Designing a minibinder for a Streptomycetaceae DUF3048 protein

An arginine in a target loop grips the starting binder in two ways, with a hydrogen bond from its backbone and a salt bridge from its side chain. The target is a DUF3048 domain-containing protein from Streptomycetaceae, and the binder is a 69-residue miniprotein. Every structure and binding effect here comes from computation, with nothing measured.

Target sequence: MRARHGVAAAGVAGALALAAACTGSGGGAGPSPSTATTPPPGSPSVLTGKPGAAGKVLAVKIDNVGPARPATGLNDADLVYGIEVEGGLSRLMAVFDTNHLPAAVGPVRSARETDLQLLAQYNRPALAFSGAQSQLLPVIKADKSIVPVTGTGAFFRNPDRRAPHNEFLHTKGAADGAGIAKDIGLRFSAKAPAGGAAGTSATAAMPSARFSFTWNGTRYRVAMDGSASPWTTDNVIIQHVQVKESRFHSRTGFVPFSQTVGSGAATVLRDGKAYRAHWNRPSESAGTSYTLDGGAAATLHPGRTWIILEP

Starting binder: MKLEFLAKFELSANAAEILKNDPDVTIDSIEEGPDYEIYTFEYDGKKYVAYIFYKDGKNSSTVTLYRRI

Co-folded model of the target and the binder:
């Protein structure tokens, strides 16, 4: 059991060997199920603008450090959010219409306070996550605006991946308690807005993470930290947000809490073009609108959207 | 934040309780999940991250220890 390493590693390993074993665990509250009126058949999805009304909503927290990449299932998502976490690193939140789920998705990772504010604009979505900071975890489990999904039999450790980046979710049934998708403020049109600039490449950055988007003639390809990925998207929104310290922070470290209520600048990319836009979300329960100069909606191409919450 | 790998080892014990009860360890934060915990802590003026994975309850732990730079 004793390891021979540098001063700090040897000291900590020695301490671990000497202490008495004790057990501790936290309990969680069960989610409240919620359902909403099903839209008529053939209605466009409020999440993608494609034919076919969206069903329930499953949001999954996805690990995005280099050893965790590439995540499975992101090309089946309706939306992917890029979100800053500790150390200026990025984490993803993939949002699925339950009518179009991949069989599995992952690697699943821990939730943050940003996730709760962001998801409050949805209708009680399921949030699948691996865990959370110890003071945040009971807040997530008690939050009535979501259906928390953690610690269920739907999670598994994928043997094809290395710990700690190997937790995955079987998606079938994972969002059974979730509400039906509602309008979250996105607007879609096959015809691009007038007046776009050239937008065949773009970047978004966090202090220790970089997203790159390159138009390939059909979709944007996503690269992370200079490395290509298998991920593609029809639309990119780079949404400039203020970042404050989370209430659920480490003793000595900064934990980002990206502000998604309020307003600010955005860039919308579609069809190889870039549009200067403004985002507005007046309250936690409200959706987020994206408008061009002059007030017209910054309409998206029907399909998948990546939204990067850029500090 | 960069993590430098230091050690990986297994204990027939609850590693989290060992860290919490060590008077020379100052806990910065804890992340909890159903089968794991992650401890960020200080020891001898330096910062560390311990990934603790449990099997068959908390009577057995696999610990991966990093130095945080």
């Amino acid at each position: 059991m004793r390891a021979r390493h540098g001063v700090a590693a040897a000291g900590v390993a020695g301490a671990l060997a000497l202490a008495a074993a004790c057990t501790g665990s936290g309990g969680g509250a069960g989610p409240s199920p919620s359902t909403a009126t099903t839209p008529p058949p053939g209605s466009p999805s409020v999440l993608t603008g494609k034919p076919g009304a969206a069903g329930k909503v499953l949001a999954v927290k996805i690990d995005n450090v280099g050893p965790a990449r590439p995540a499975t299932g992101l090309n089946d998502a309706d939306l992917v959010y890029g979100i800053e976490v500790e150390g200026g690193l990025s984490r993803l939140m993939a949002v699925f219409d339950t009518n179009h789920l991949p069989a599995a998705v992952g690697p699943v990772r821990s939730a943050r306070e940003t996730d709760l504010q962001l998801l409050a604009q949805y209708n009680r979505p399921a949030l699948a996550f691996s865990g959370a900071q110890s003071q945040l975890l009971p807040v997530i489990k008690a939050d009535k605006s979501i259906v928390p999904v953690t610690g269920t039999g739907a999670f598994f450790r994928n043997p094809d991946r290395r710990a700690p980046h190997n937790e995955f979710l079987h998606t079938k049934g994972a969002a059974d308690g979730a509400g039906i998708a509602k309008d979250i403020g996105l607007r879609f049109s096959a015809k691009a807005p007038a007046g776009g600039a050239a937008g065949t490449s773009a970047t978004a950055a966090m202090p220790s993470a970089r997203f790159s988007f390159t138009w390939n003639g059909t979709r944007y390809r996503v690269a992370m930290d200079g490395s290509a990925s298998p991920w593609t998207t029809d639309n990119v929104i780079i949404q400039h947000v203020q970042v404050k310290e989370s209430r659920f922070h480490s003793r000595t470290g900064f934990v980002p809490f990206s502000q998604t209520v309020g307003s600010g600048a955005a860039t919308v990319l579609r069809d190889g073009k870039a549009y200067r836009a403004h985002w507005n979300r007046p309250s936690e329960s409200a959706g987020t609108s994206y408008t061009l100069d002059g007030g017209a909606a910054a309409t998206l191409h029907p399909g998948r959207t990546w939204i990067i919450l850029e500090p | 934040m960069k993590l430098e790998f230091l050690a990986k080892f297994e204990l027939s014990a609850n590693a989290a309780e060992i860290l919490k009860n060590d008077p020379d360890v100052t806990i910065d934060s804890i992340e909890e999940g159903p089968d794991y915990e992650i401890y960020t802590f200080e020891y001898d003026g330096k910062k560390y991250v311990a990934y603790i994975f449990y099997k068959d309850g908390k009577n057995s732990s696999t610990v991966t220890l990093y130095r945080r730079i």

Each variant mutates the best binder so far, called the current lead.

1. Problem: Helix residue Ile18 rests against target Leu16 and Ala19. What does I18E do? Solution: It is predicted to be tolerated, and the starting design stays the lead. Glu18 meets target Ala17, while a shifted pose brings binder Glu37 and Tyr54 to target Ala21, perhaps offsetting the lost hydrophobic contacts.

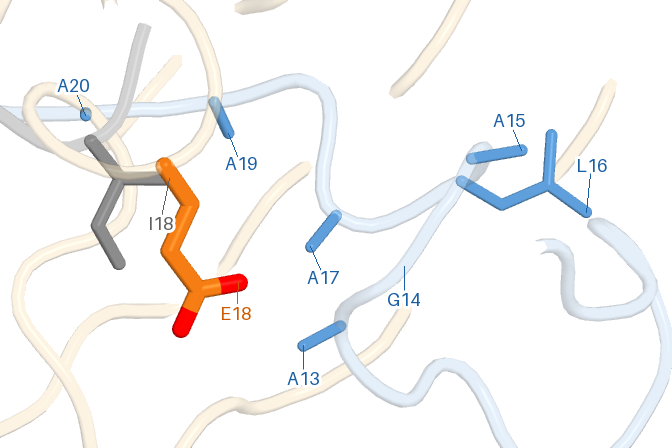
I18E (old side chain gray, new orange) with target Ala13 through Ala17, Ala19 and Ala20 (blue). Dashes in these pictures mark polar contacts in a single prediction; the text counts only contacts that most of the models share.

2. Problem: Loop residue Pro34 lies against target Gly151. How does P34A fare? Solution: The variant is predicted to bind more tightly and becomes the current lead. Ala34 only grazes target Ser130 and Gly151, so the gain may come from freeing the loop of proline's rigid ring.

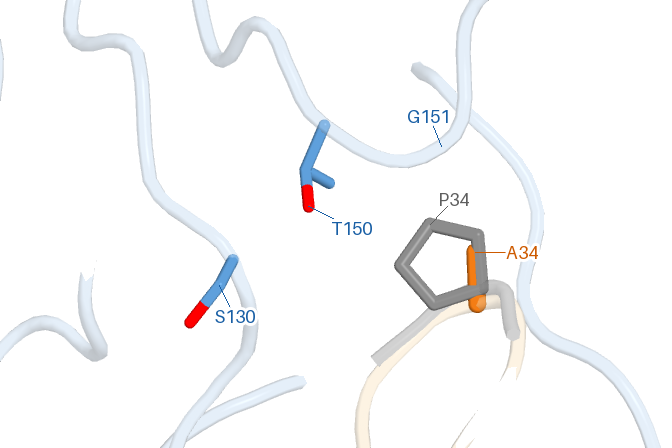
P34A with target Ser130, Thr150 and Gly151.

3. Problem: Ser29, in the binder's second strand, touches target Ser250. What follows from S29D? Solution: Predicted binding is about the same, and the lead stands. Asp29 keeps that contact and hydrogen-bonds to target Gln133, but the pose shifts and binder Glu42 loses its salt bridge to target Arg251. These changes may cancel.

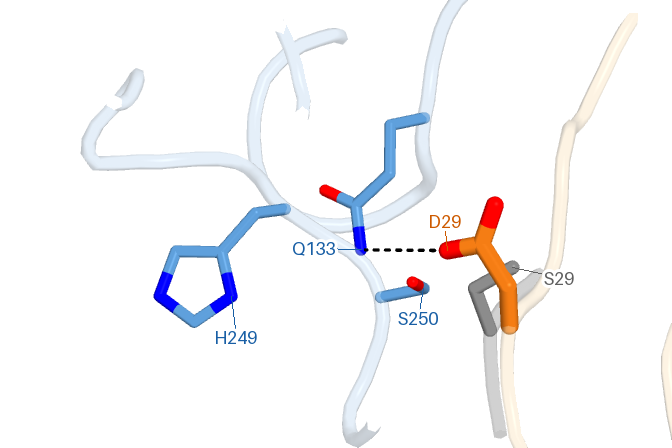
S29D with target Gln133, His249 and Ser250.

4. Problem: Binder Ala13, in a loop, nestles against target Ala19 and Ala20. What is the effect of A13E? Solution: The variant is level by the score and is set aside. Glu13 merely brushes target Leu16, Ala17 and Leu18, suggesting that the original packing contributes little.

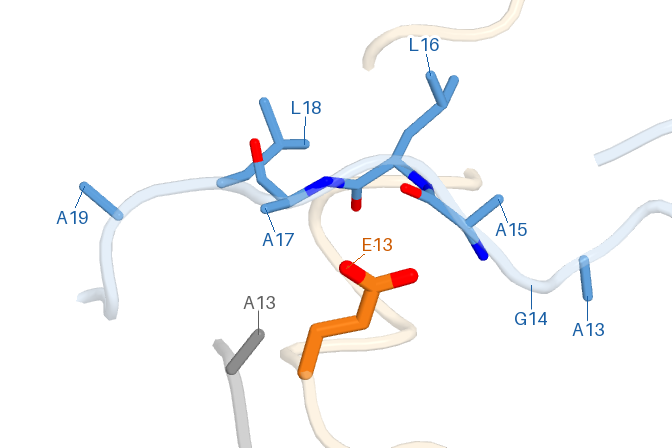
A13E with target Ala13 through Ala19.

5. Problem: Loop residue Asp24 has no lasting contact with the target. What does D24N change? Solution: By the model, this variant is more likely to bind, and it becomes the current lead. Asn24 makes no stable contact either, so the interface does not explain the benefit of removing this charge.

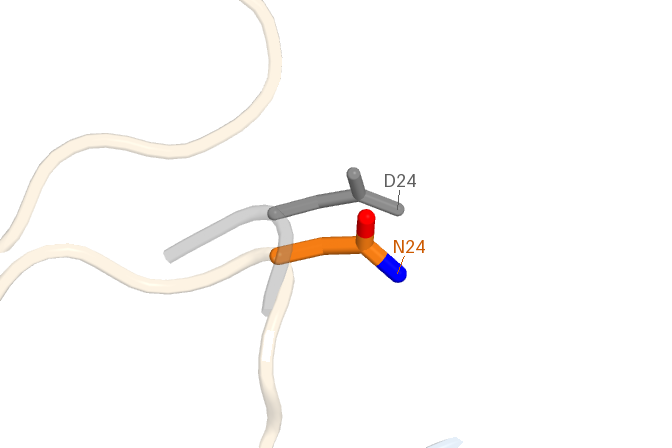
D24N, with no target residue near enough to draw.

6. Problem: In the second strand, Glu32 forms a backbone-to-backbone hydrogen bond with target Ala132 and leans on target Ser134. How does E32D fare? Solution: It is predicted to be severely damaging and is discarded. The model cannot place the binder reliably, leaving its contacts unknown. Aspartate keeps the charge but is shorter and less suited to strands, so it may disturb the backbone pairing.

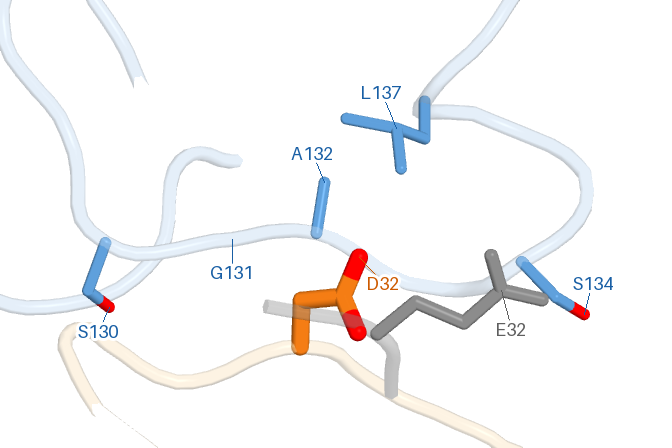
E32D laid onto the earlier design's pose, with target Ser130, Gly131, Ala132, Ser134 and Leu137.

7. Problem: Binder Ala15, in the helix, skims target Leu16. What happens with A15G? Solution: The mutation is predicted to be tolerated, leaving the lead in place. Gly15 has no consistent target contact, and the missing methyl group apparently matters little.

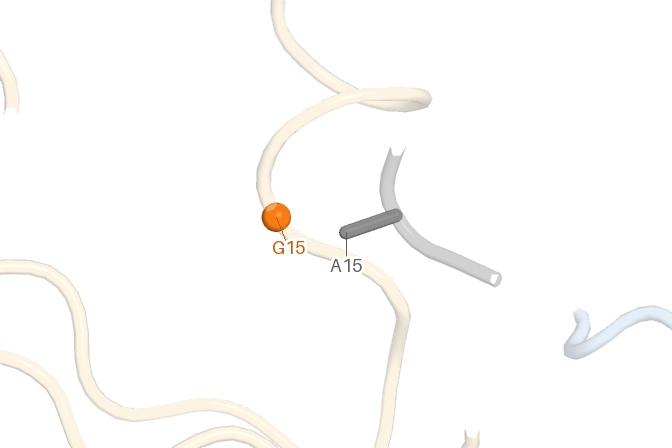
A15G, with no target residue within drawing range.

8. Problem: Glu10, in the first strand, has no regular target partner. How does E10N compare? Solution: It is neither superior nor inferior by the score and is not kept. Asn10 also lacks a partner, so this charge seems dispensable.

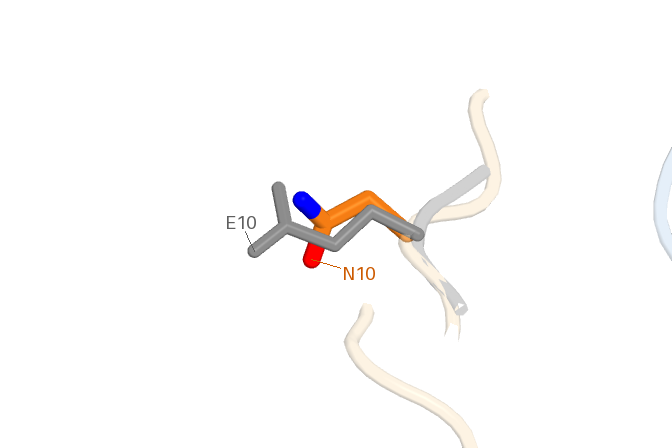
E10N, with no target residue close enough to show.

9. Problem: Leu6, also in the first strand, makes no persistent target contact. What does L6I do? Solution: The variant is about as likely to bind, by the model, and the lead stays. Ile6 reaches target Ala9, a hydrophobic contact that is probably too minor to matter.

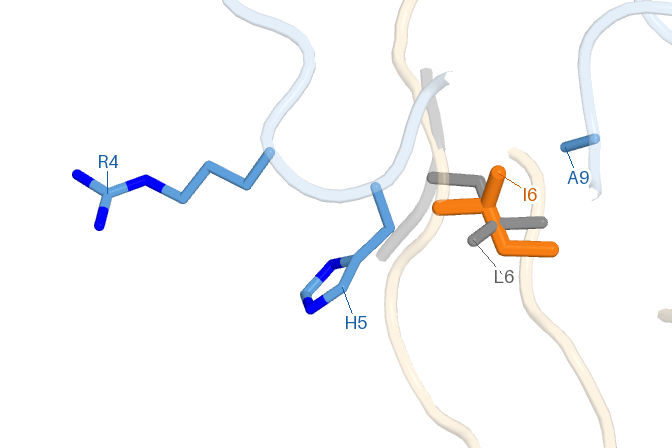
L6I with target Arg4, His5 and Ala9.

10. Problem: Asn59, in the fifth strand, has no settled target contact. What comes of N59K? Solution: Predicted binding hardly changes, so the mutation is not retained. Lys59 finds no partner either. Binder Tyr43 and Tyr48 gain packing against target Gly11 and Val12, respectively, to no evident advantage.

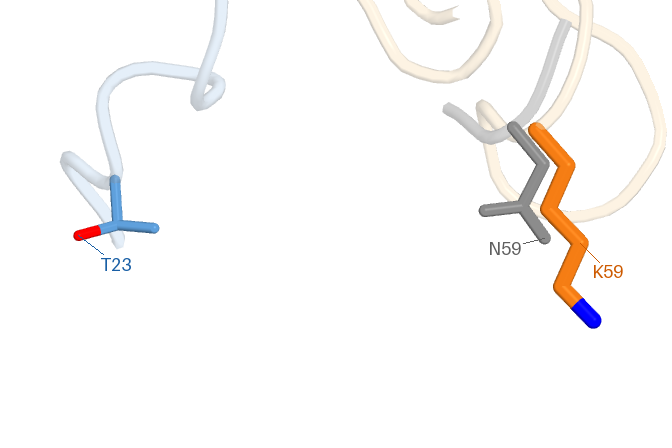
N59K with target Thr23.

11. Problem: Lys47, in the fourth strand, grazes target Thr252, while binder Asn59 has no stable partner. How do K47L and N59K fare together? Solution: The pair is predicted to be advantageous, and both enter the current lead. Leu47 settles against target Thr252, binder Arg68 gains a hydrogen bond to it, and Lys59 remains unengaged. Leucine plausibly suits threonine's methyl group. Since N59K alone is neutral, K47L is the likelier contributor, but it is untested alone and both may be needed.

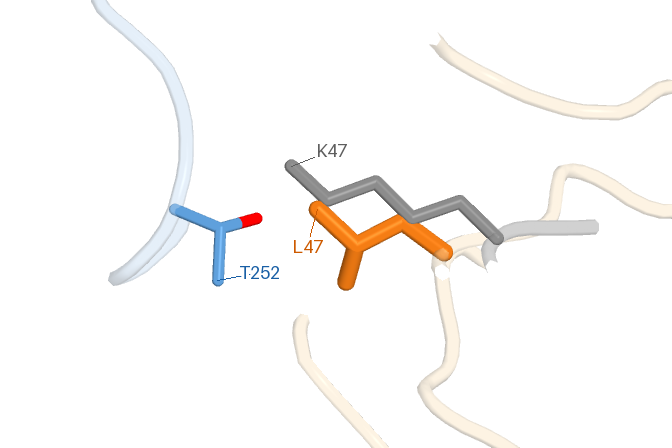
K47L with target Thr252.

12. Problem: Binder Ser29 still touches target Ser250. What does S29D do in this lead? Solution: Again it is predicted to be tolerated, and it is left out. The pose shifts, and Asp29 hydrogen-bonds to target Gln133 while staying against Ser250. No salt bridge is lost this time, which suggests the added bond is itself worth little.

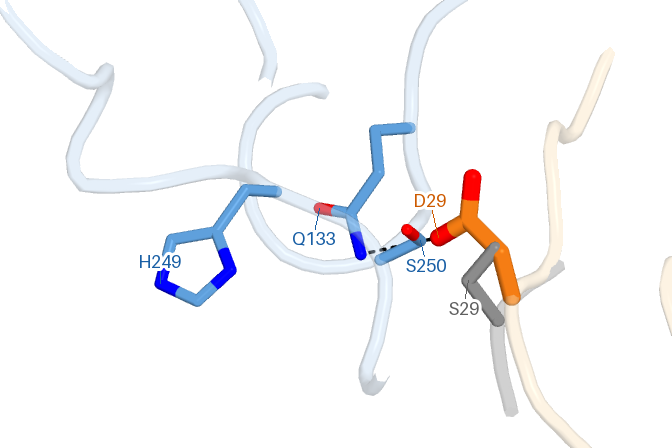
S29D with target Gln133, His249 and Ser250.

13. Problem: Tyr36, in the third strand, presses against target Ser130 and hydrogen-bonds to it. What is the effect of Y36H? Solution: The variant is predicted to bind more weakly and is dropped. His36 still touches Ser130 but hydrogen-bonds to target Arg157 instead. The pose shifts, binder Asp28 loses its packing with target Arg251, and binder Arg68 loses its bond to target Thr252. Tyrosine's longer reach may keep the wider interface aligned.

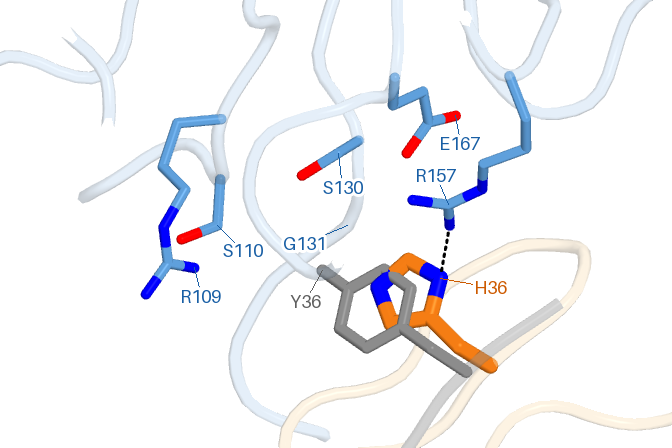
Y36H with target Arg109, Ser110, Ser130, Gly131, Arg157 and Glu167.

14. Problem: In the current lead, loop residue Asn14 has no lasting target contact. How does N14V compare? Solution: The two are comparable by the score, and the lead holds. Val14 meets target Ala19 and Ala20, and binder Thr26 meets target Arg251. Losing the bond from binder Arg68 to target Thr252 may offset these gains.

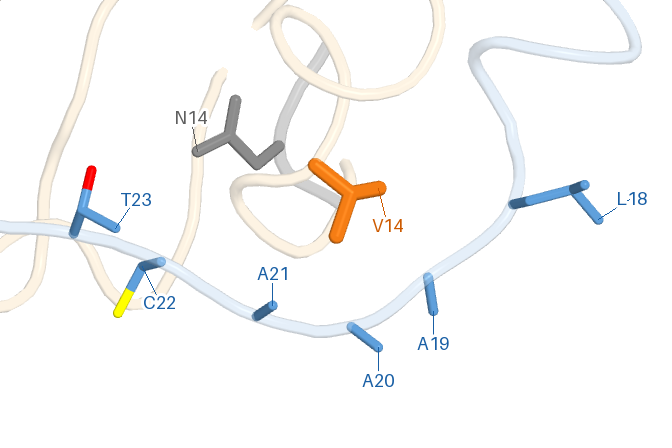
N14V with target Leu18 through Thr23.

15. Problem: Neither Ile18 in the helix nor Thr40 in the third strand now engages the target consistently. What do I18L and T40E do together? Solution: The model finds binding about equally likely, so neither is adopted. Leu18 stays unengaged, and Glu40 hydrogen-bonds to target Ser250. Binder Asp28 loses its bonds to the backbone of target Arg251 and Thr252, possibly making this an even trade.

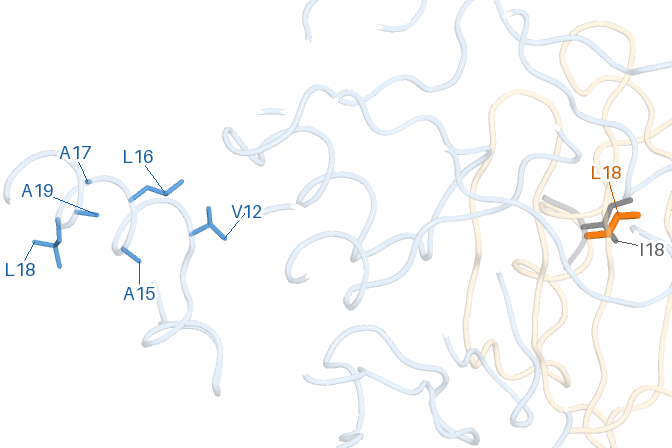
I18L with target Val12 and Ala15 through Ala19.

The best design is variant 11, which carries D24N, P34A, K47L and N59K. It is far superior to the start by the score, and its interface is modelled with confidence.

Final binder: MKLEFLAKFELSANAAEILKNDPNVTIDSIEEGADYEIYTFEYDGKLYVAYIFYKDGKKSSTVTLYRRI

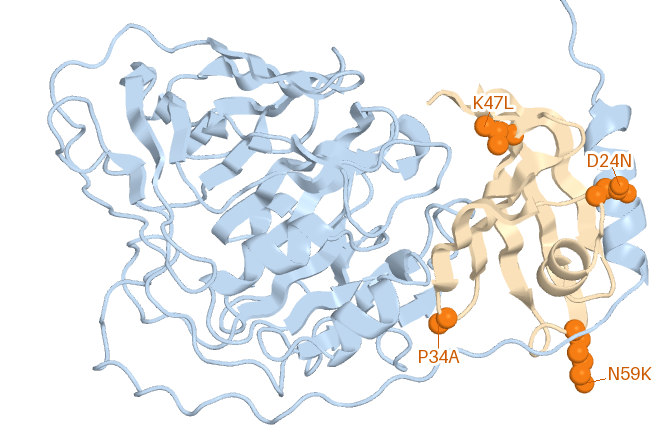
The final complex, with the target pale blue, the binder pale orange and mutated side chains as orange spheres.

The predictions favor a binder whose second strand pairs with the target backbone, Ile30 with target Ser134 and Glu32 with target Ala132. Acidic binder residues surround this pairing: Glu31 forms salt bridges with target Arg109 and Arg112, Asp35 pairs with target Arg157, and Asp28 hydrogen-bonds to the target loop from Ser250 to Thr252. These three are never mutated, so their importance is inferred from contacts alone, as is that of binder Tyr51 and Phe53, whose rings lie on target Pro164 and Arg157.

On the binder, the predictions also favor glutamate at 32, tyrosine at 36, alanine over proline at 34, neutral asparagine at 24, and hydrophobic leucine at 47 (tested with Lys59), which joins Arg68 at target Thr252. They argue against aspartate at 32 and histidine at 36, conservative as those swaps look, and show little reward for extra contacts with the target's alanine-rich N-terminal stretch.